Interviewer: The target is D-alanyl-D-alanine dipeptidase from Porphyromonadaceae: MDVKMRAYGLVDISEVDSTIMVDLMYSRSDNFMQADVYEDFATAYLTPDFAAKIERAQQILREERGDRYSIIIYDAARPLSVQQRMWDLVKDTPSKVYVAPVSKRGGGRHNYGVAVDMSLYDKESGQPLDMGSPVDHFGIRAHINNEASLVKQGLITREAMKNRQYLFHLMDRVGLRPIRKEWWHFQERNSIREVREQNRLLDF

The starting binder is this antibody Fv: VH: QVQLQESGPGLVKPSQTLSLTCSFSGFPFNDLPYALGWIRQPSGKGLEWLAHINILDIKHYNPSLKSRLTISKDTSKNQVSLKITSVTAADTAVYFCARYDAQDRKFDSWGQGTLVTVSS VL: DIQMTQSTSSLSASVGDRVTITCRASQSIYSYLNWYQQKPGKAVKLLIYWASSLQSGVPSRFSGSGSGTDYTLTISSLQQEDFATYFCQQSYNGPWTFGQGTKLEIK

Predicted starting complex, target first:
Amino acid sequence: MDVKMRAYGLVDISEVDSTIMVDLMYSRSDNFMQADVYEDFATAYLTPDFAAKIERAQQILREERGDRYSIIIYDAARPLSVQQRMWDLVKDTPSKVYVAPVSKRGGGRHNYGVAVDMSLYDKESGQPLDMGSPVDHFGIRAHINNEASLVKQGLITREAMKNRQYLFHLMDRVGLRPIRKEWWHFQERNSIREVREQNRLLDF
Amino acid sequence: QVQLQESGPGLVKPSQTLSLTCSFSGFPFNDLPYALGWIRQPSGKGLEWLAHINILDIKHYNPSLKSRLTISKDTSKNQVSLKITSVTAADTAVYFCARYDAQDRKFDSWGQGTLVTVSS
Amino acid sequence: DIQMTQSTSSLSASVGDRVTITCRASQSIYSYLNWYQQKPGKAVKLLIYWASSLQSGVPSRFSGSGSGTDYTLTISSLQQEDFATYFCQQSYNGPWTFGQGTKLEIK
């Protein structure tokens, strides 16, 4: 898989900045599908331009919060073979709403190496910052732009709200935004049509 | 409302195979994050996770016991079963069926438990 | 295997008291820590998951906190029905392991 990722022009984020932490959630069986869909592949790849944005976010984080904190990456470039394996697991279950099928229009942003699932990690506490939910919590606690209401309802903490506000501000400064239902997912502001025109589909 | 009910033999002789069944109702058991499984509690001791199985037959076992455990399901009967081979007195415990939610990593529903005694 | 330790095996308290129960993991568990309540003859009940998230239907007097290796369950104003045994459980890495339990008894 590494050979194909590099042949498609992608870069290993750990080679771009070795201080960025990587822990691919779909290369383990303790995810929401309870399956390892990467078959022991555990390297995070991104397009060079997207990886540079993540590197810059890590540099800003270090400047503002010191070496105590780091970006931690839970998913990145996702080949269509992996996407198809995820779809085959979910397609006959209610969870199919969380996984896009492979289509004739091509893939989603992960399938082009221009999306990342990530959080901020606190090296002193030995864990990610409280963001109000784990990654891949598909309920209302994971939704963005509703944090004040979630705090009032007691669903997330005030600390989690402030941590999300910082994370979104950090990523915004490098041109990346979360999506409405997933505080952890970051992508560029371009349309999916533009993504498909400007990038190579990871059709392996 | 999720309901889990264990059934078992009550008494098993050493070296035999212990068989347990969990009957479930009140949820469809059709979604990937959910698994059904088994947790046991020896008298006066803590809880020990044994195994769980999801709708796609993906199975997880406690490694310390894996060689003696077999988990299976029969979705047509709404049942999950556990077998423990070569039992000893150390396998005397209350056995709970529980539902695991892999999305939130929690055991969110439990049965009342069934006592199994291993005695000559 | 990740060992979970509840250093206090039993506590005595009165109705209305604030009670804390502690749990320590043998390694960092990244807030993947759950709390359960067990009463004799009844099904085990999930109270708290992900260290601080309150399970649906659990009274707001229950709360969880902690990070890394050290976690606490707090009952802010003890009620008669809260006398039970409380277990912590890590869900970071298999096998899923439990603390030995803390029995909360009436004083």
């Amino acid at each position: 898989m590494d050979v194909k990722m590099r042949a498609y022009g992608l870069v290993d984020i750990s080679e771009v900045d070795s201080t960025i932490m990587v822990d691919l959630m779909y290369s383990r069986s303790d995810n929401f599908m309870q399956a390892d869909v990467y078959e022991d592949f555990a390297t995070a790849y991104l397009t060079p331009d997207f990886a540079a944005k993540i590197e810059r976010a890590q540099q800003i984080l270090r400047e503002e919060r010191g070496d105590r904190y780091s970006i931690i990456i839970y998913d990145a470039a996702r080949p269509l073979s992996v996407q198809q394996r995820m779809w085959d697991l979910v397609k006959d279950t209610p969870s199919k709403v969380y996984v896009a099928p492979v289509s004739k229009r091509g893939g989603g942003r992960h399938n082009y190496g221009v999306a990342v699932d990530m959080s901020l990690y606190d090296k002193e506490s030995g864990q990610p910052l409280d963001m109000g939910s784990p990654v891949d919590h598909f309920g209302i606690r994971a939704h963005i732009n509703n944090e004040a209401s979630l705090v009032k309802q007691g669903l997330i903490t005030r600390e989690a709200m402030k941590n999300r506000q910082y994370l979104f501000h950090l990523m915004d400064r490098v041109g990346l935004r979360p999506i409405r239902k997933e505080w952890w997912h970051f992508q560029e502001r371009n349309s999916i049509r533009e993504v498909r025109e400007q990038n190579r589909l990871l059709d392996f | 409302q999720v309901q889990l009910q264990e059934s078992g033999p009550g008494l098993v002789k050493p070296s035999q195979t212990l068989s347990l069944t969990c009957s479930f109702s009140g949820f469809p058991f059709n979604d990937l994050p959910y698994a059904l499984g088994w947790i046991r509690q020896p008298s006066g001791k803590g809880l020990e996770w044994l195994a769980h199985i999801n709708i796609l037959d993906i199975k997880h076992y406690n490694p310390s016991l894996k060689s003696r455990l077999t988990i299976s399901k029969d979705t047509s009967k709404n049942q999950v079963s556990l077998k423990i081979t070569s039992v000893t007195a150390a396998d005397t415990a209350v056995y709970f069926c529980a539902r695991y939610d892999a999305q939130d990593r929690k055991f969110d529903s439990w049965g009342q438990g069934t006592l199994v005694t291993v005695s000559s | 295997d990740i060992q979970m330790t509840q250093s206090t095996s039993s506590l005595s308290a009165s109705v209305g008291d604030r009670v804390t129960i502690t749990c320590r993991a043998s390694q960092s568990i990244y807030s993947y820590l759950n709390w359960y309540q067990q009463k004799p003859g009844k099904a085990v009940k999930l109270l708290i998951y992900w260290a601080s998230s309150l399970q649906s239907g659990v009274p707001s007097r229950f709360s969880g906190s902690g990070s890394g290796t050290d976690y606490t369950l707090t009952i802010s104003s003890l009620q008669q029905e809260d006398f039970a045994t409380y277990f912590c459980q890590q869900s970071y890495n298999g096998p899923w392991t439990f603390g030995q339990g803390t029995k909360l008894e009436i004083k």

Designer: Every structure and binding outcome here is a model's prediction, not a measurement.

Interviewer: Take L:Y30R, with L: and H: marking the binder's light and heavy chains, each numbered sequentially. L:Tyr30, in CDR-L1, rests against target Tyr121 and Pro128. With arginine there, would the binder hold on more firmly?

Designer: Yes, the prediction is a firmer hold. The arginine lies against target Tyr121 and Gln127 and forms a salt bridge with Asp23. It probably helps by adding a polar contact while its long stem still provides packing. This variant becomes the baseline.

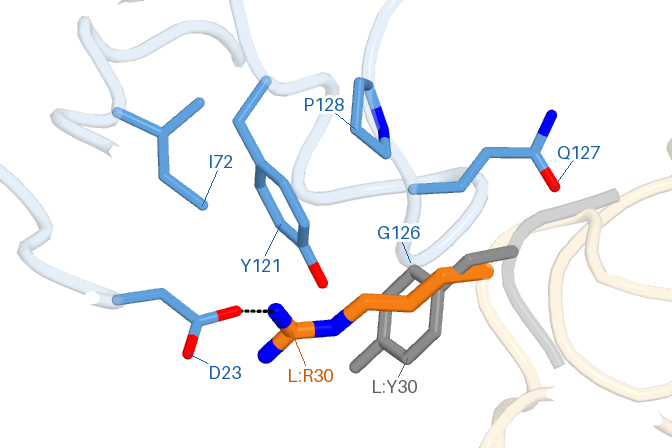
L:Y30R, with the old side chain gray, the new one orange, and target residues including Asp23, Tyr121 and Pro128 blue. Only one of the repeated predictions is pictured each time, with dashes for its possible hydrogen bonds; the discussion ignores those that don't recur across predictions.

Interviewer: Now pair H:I58D with L:R30H. H:Ile58, in CDR-H2, only grazes target Met33, Gln34, Ala35 and Leu89, while L:Arg30 has that salt bridge. Does the pair leave binding intact?

Designer: Yes, predicted binding is essentially untouched. The aspartate just brushes target Gln34. The histidine loses the salt bridge but hydrogen-bonds to the backbone of target Gly126 and contacts Gln127 and Pro128. One polar contact may replace another, though the two mutations' effects can't be separated. The baseline stays.

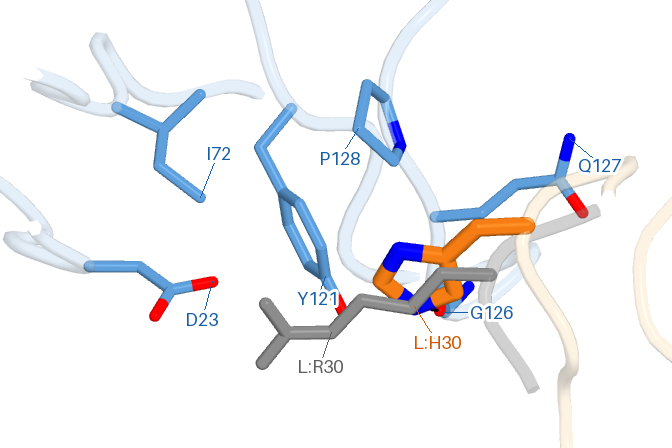
L:R30H, with target Asp23, Gly126, Gln127 and Pro128.

Interviewer: H:Ala35, in CDR-H1, has only a glancing contact with target Gln34. Is it true, as my colleague thinks, that H:A35D binds more poorly than the baseline?

Designer: Yes, far more poorly in the model, so alanine stays. No reliable bound arrangement emerges, so contacts can't explain it. A larger, charged group may simply not fit at the base of this loop.

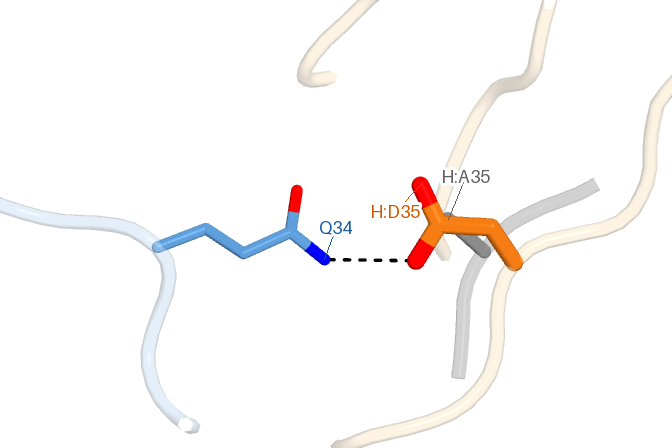
H:A35D, with target Gln34.

Interviewer: L:Ser28, in CDR-L1, hydrogen-bonds to the backbone of target Gly126. Would L:S28N give a firmer hold?

Designer: No, the computed hold is about as firm as before. Asparagine keeps that bond and adds packing against the same glycine, but L:Arg30 loses target Tyr121 and L:Gly68 loses a backbone bond to target Ser125. These shifts may cancel out. Serine remains.

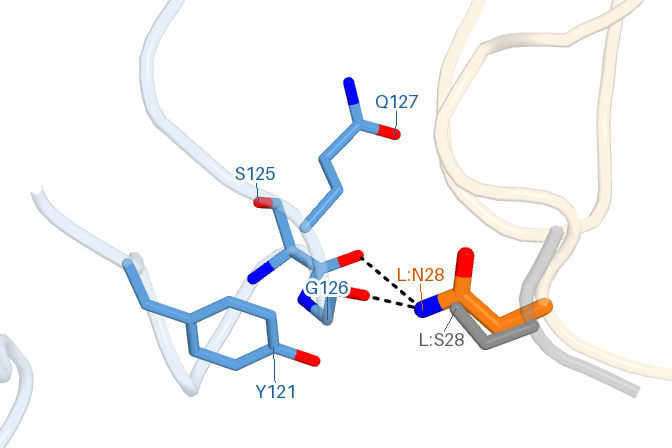
L:S28N, with target Ser125, Gly126 and Gln127.

Interviewer: The framework residue L:Tyr49 hydrogen-bonds to target Arg141. Does L:Y49F leave binding intact?

Designer: Yes, it is predicted to be essentially unchanged. Lacking the hydroxyl, phenylalanine only skims that arginine, which suggests the bond contributes little. The baseline keeps tyrosine.

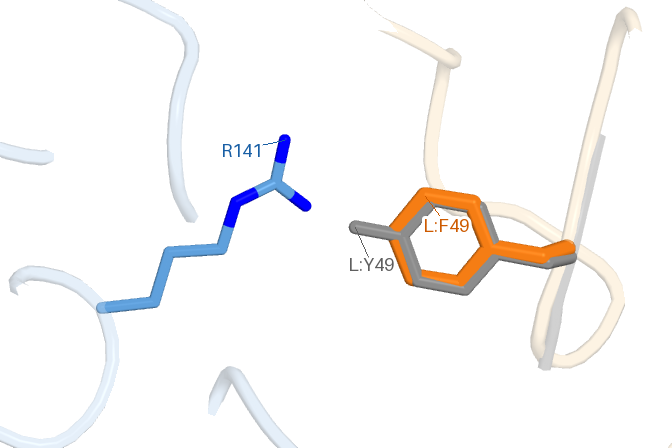
L:Y49F, with target Arg141.

Interviewer: H:Leu32, in CDR-H1, nestles against target Met33, Leu89, Val90 and Thr93, and its backbone bonds to Gln34. My colleague expects H:L32V to bind more poorly. Is that so?

Designer: No, it is predicted to bind more strongly, and it becomes the baseline. Valine keeps the backbone bond but gives up that packing. Elsewhere, H:Ile58 meets target Gln34, L:Tyr32 meets target Pro134 and L:Trp50 meets target Gly132, while some other light-chain contacts lapse. Perhaps the shorter side chain lets the whole binder settle differently.

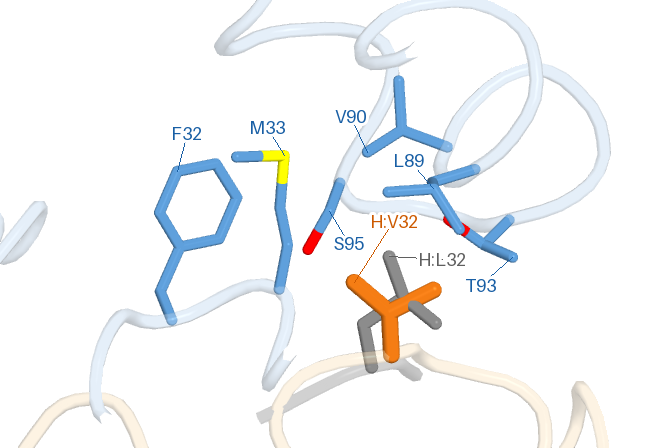
H:L32V, with target Met33, Leu89, Val90 and Thr93.

Interviewer: L:Arg30 now pairs with target Asp23 and leans on Gln127 and Pro128. Would the binder hold more firmly with L:R30L?

Designer: No, less firmly, by prediction. Leucine contacts target Tyr121, Gln127 and Pro128, but can make neither arginine's salt bridge nor histidine's hydrogen bond. Packing alone seems to be worth less here, and arginine stays.

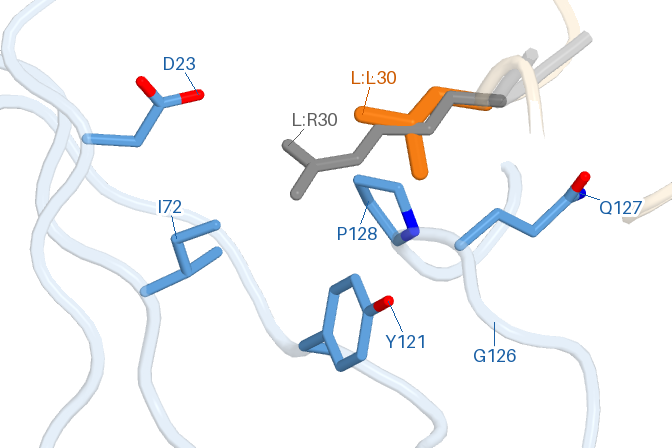
L:R30L, with target Asp23, Tyr121, Gln127 and Pro128.

Interviewer: H:Arg105, in CDR-H3, engages target Asp30 through a salt bridge, packing and a bond to its backbone, though it sits near the like-charged target Arg28. Does H:R105N leave binding intact?

Designer: No, it severely impairs predicted binding and is dropped. Asparagine hardly reaches target Asp30, and light-chain contacts with target Gly132, Pro134 and Arg141 disappear too. Arginine's length and charge apparently outweigh any nearby repulsion.

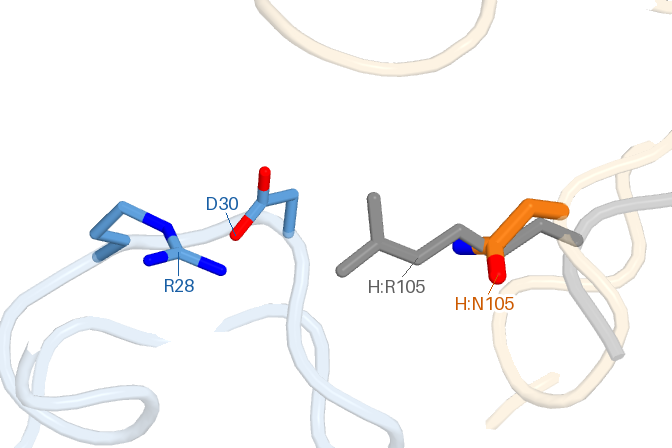
H:R105N, with target Arg28 and Asp30.

Interviewer: L:Asn93, in CDR-L3, scarcely contacts that same target Asp30. My colleague thinks L:N93R binds more poorly than the baseline. What is your opinion?

Designer: Modelled binding is far stronger, making this the new baseline. The arginine forms salt bridges with target Asp23 and Asp30, and lies against Arg28 despite their shared charge. Reaching both carboxylates is the likely benefit. L:Ser31 and L:Ser67 also gain contacts with target Gln127.

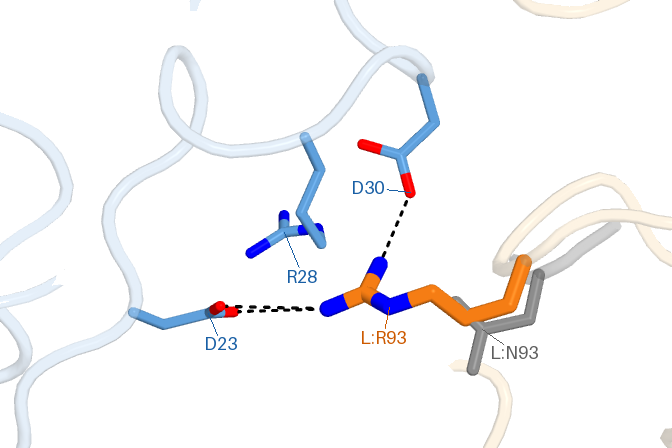
L:N93R, with target Asp23, Arg28 and Asp30.

Interviewer: Its neighbour L:Gly94 makes no lasting contact with the target. Would L:G94Y tighten the hold?

Designer: No, the expected hold is much the same. Tyrosine rests on target Asp30, while H:His60 gains a hydrogen bond to target Ser29 and H:Gln103 one to the backbone of target Phe138. The contacts don't explain why no benefit follows. Glycine stays.

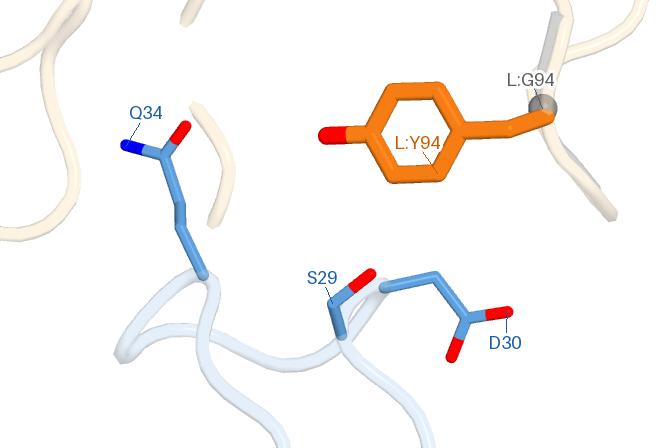
L:G94Y, with target Ser29, Asp30 and Gln34.

Interviewer: L:Ser31, in CDR-L1, hydrogen-bonds to target Gln127 through both backbone and side chain. Is binding intact after L:S31G?

Designer: Yes, essentially untouched in the prediction. Glycine retains the backbone bond, so the hydroxyl looks dispensable, although bonds gained by H:Gln103 and L:Tyr49 may compensate. The baseline is unchanged.

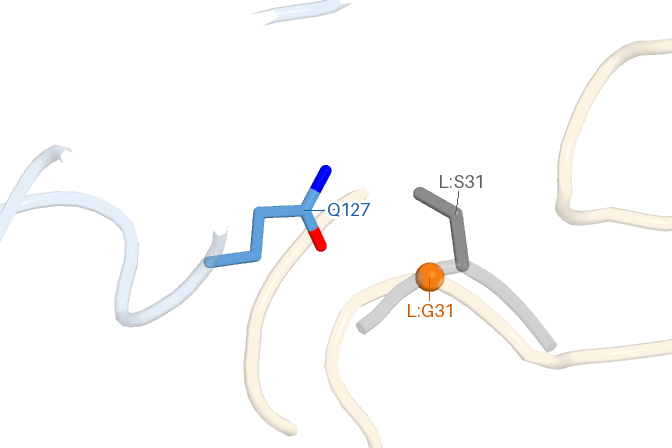
L:S31G, with target Gln127.

Interviewer: H:Asp104, in CDR-H3, hydrogen-bonds to target His137. Does H:D104L bind more poorly, as my colleague suspects?

Designer: Yes, predicted binding is far weaker. Leucine finds no stable contact, and the binder sits differently on the target. The small, charged aspartate may help set the loop's shape or orientation in a way a hydrophobic residue cannot. It stays.

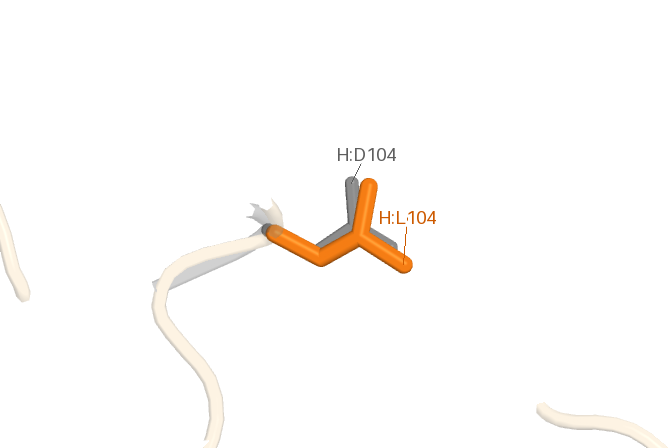
H:D104L, with the old binder laid onto the new pose and no target residue close enough to draw.

Interviewer: Consider H:Y34L with H:L56N. H:Tyr34, in CDR-H1, only brushes target Gln34, and H:Leu56, in CDR-H2, sits against target Leu89. Would this variant hold more firmly?

Designer: Yes, more firmly in the model, and both mutations join the baseline. The backbone of H:Leu34 bonds to target Gln34. H:Asn56 still contacts target Leu89 and adds a hydrogen bond to its backbone, while H:Val32 gains packing against target Phe32 and Val90. A closer fit is plausible, but neither mutation can be credited alone.

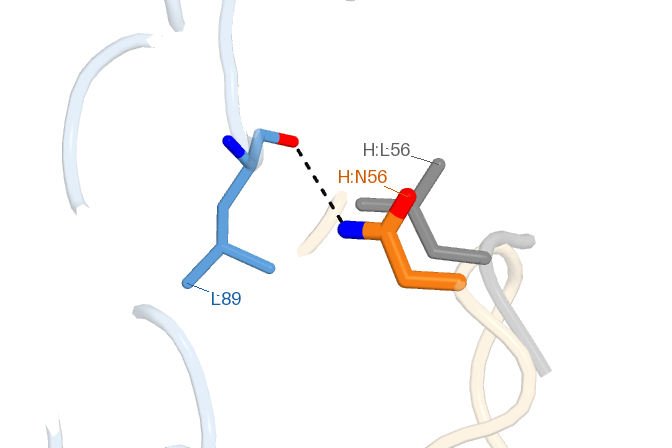
H:L56N, with target Leu89.

Interviewer: H:Ala102, in CDR-H3, lies against target Phe32 and Gln34. Does H:A102Y leave binding intact?

Designer: Yes, computed binding is about the same. Tyrosine contacts target Asp30 and Gln34. Other heavy-chain residues gain packing, but H:His60 loses its bond to the backbone of target Gln34. It looks like an even trade, and alanine remains.

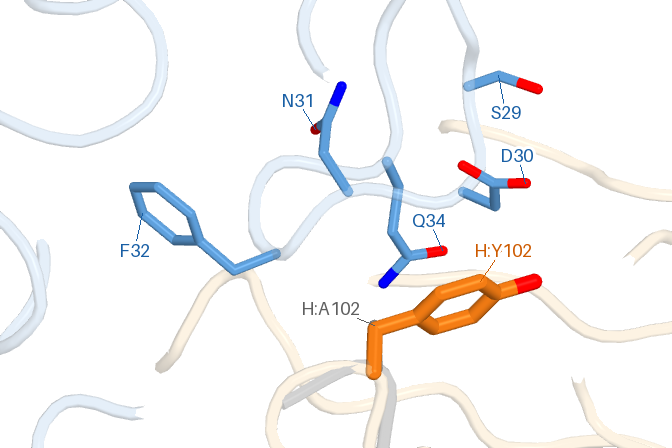
H:A102Y, with target Asp30, Phe32 and Gln34.

Interviewer: What about H:I58P with L:R30M? H:Ile58 again only grazes the target around Gln34, and L:Arg30 still contacts target Asp23, Gln127 and Pro128. Is my colleague right to expect poorer binding?

Designer: Yes, the prediction is poorer, so neither is kept. Proline just skims target Gln34. Methionine touches target Tyr121, Gln127 and Pro128 without the salt bridge. That echoes L:R30L, suggesting the lost polar contact matters, but proline's backbone restriction could contribute too.

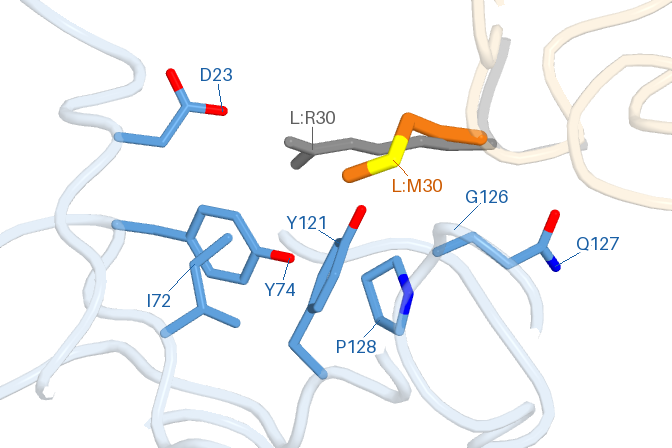
L:R30M, with target Asp23, Tyr121, Gln127 and Pro128.

Interviewer: Which design is best overall?

Designer: The one carrying L:Y30R, L:N93R, H:L32V, H:Y34L and H:L56N. It is predicted to bind far better than the start, with a confidently modelled interface. Its sequence is: VH: QVQLQESGPGLVKPSQTLSLTCSFSGFPFNDVPLALGWIRQPSGKGLEWLAHININDIKHYNPSLKSRLTISKDTSKNQVSLKITSVTAADTAVYFCARYDAQDRKFDSWGQGTLVTVSS VL: DIQMTQSTSSLSASVGDRVTITCRASQSIRSYLNWYQQKPGKAVKLLIYWASSLQSGVPSRFSGSGSGTDYTLTISSLQQEDFATYFCQQSYRGPWTFGQGTKLEIK

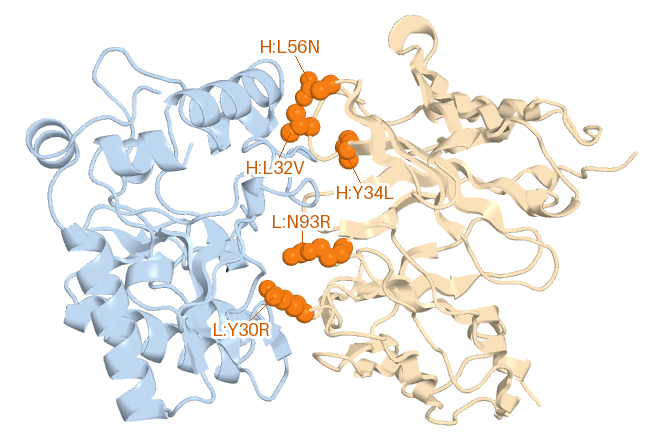
The final complex, with the target pale blue, the binder pale orange and side chains that differ from the start as orange spheres.

Interviewer: So what does this target want from a binder?

Designer: The predictions favor long, positive side chains facing target Asp23 and Asp30, above all L:Arg93 and H:Arg105, even with target Arg28 nearby. At L:30 they favor packing combined with a polar contact: arginine beats tyrosine and leucine, and histidine is comparable in a double mutant.

Around target Gln34, Leu89 and Val90, they favor backbone hydrogen bonds from CDR-H1, the compact H:Val32, and H:Leu34 together with H:Asn56. H:Asp31 against target Ser95 and L:Trp50 against target Pro134 also form part of the modelled interface, though no variant tests them.

They argue against aspartate at H:35, asparagine at H:105 and leucine in place of H:Asp104, even though that aspartate shows no steady contact in the final complex. Adding tyrosine at L:94 or H:102, or removing the hydroxyl at L:31 or L:49, changes little, so a contact gained or lost need not shift predicted binding.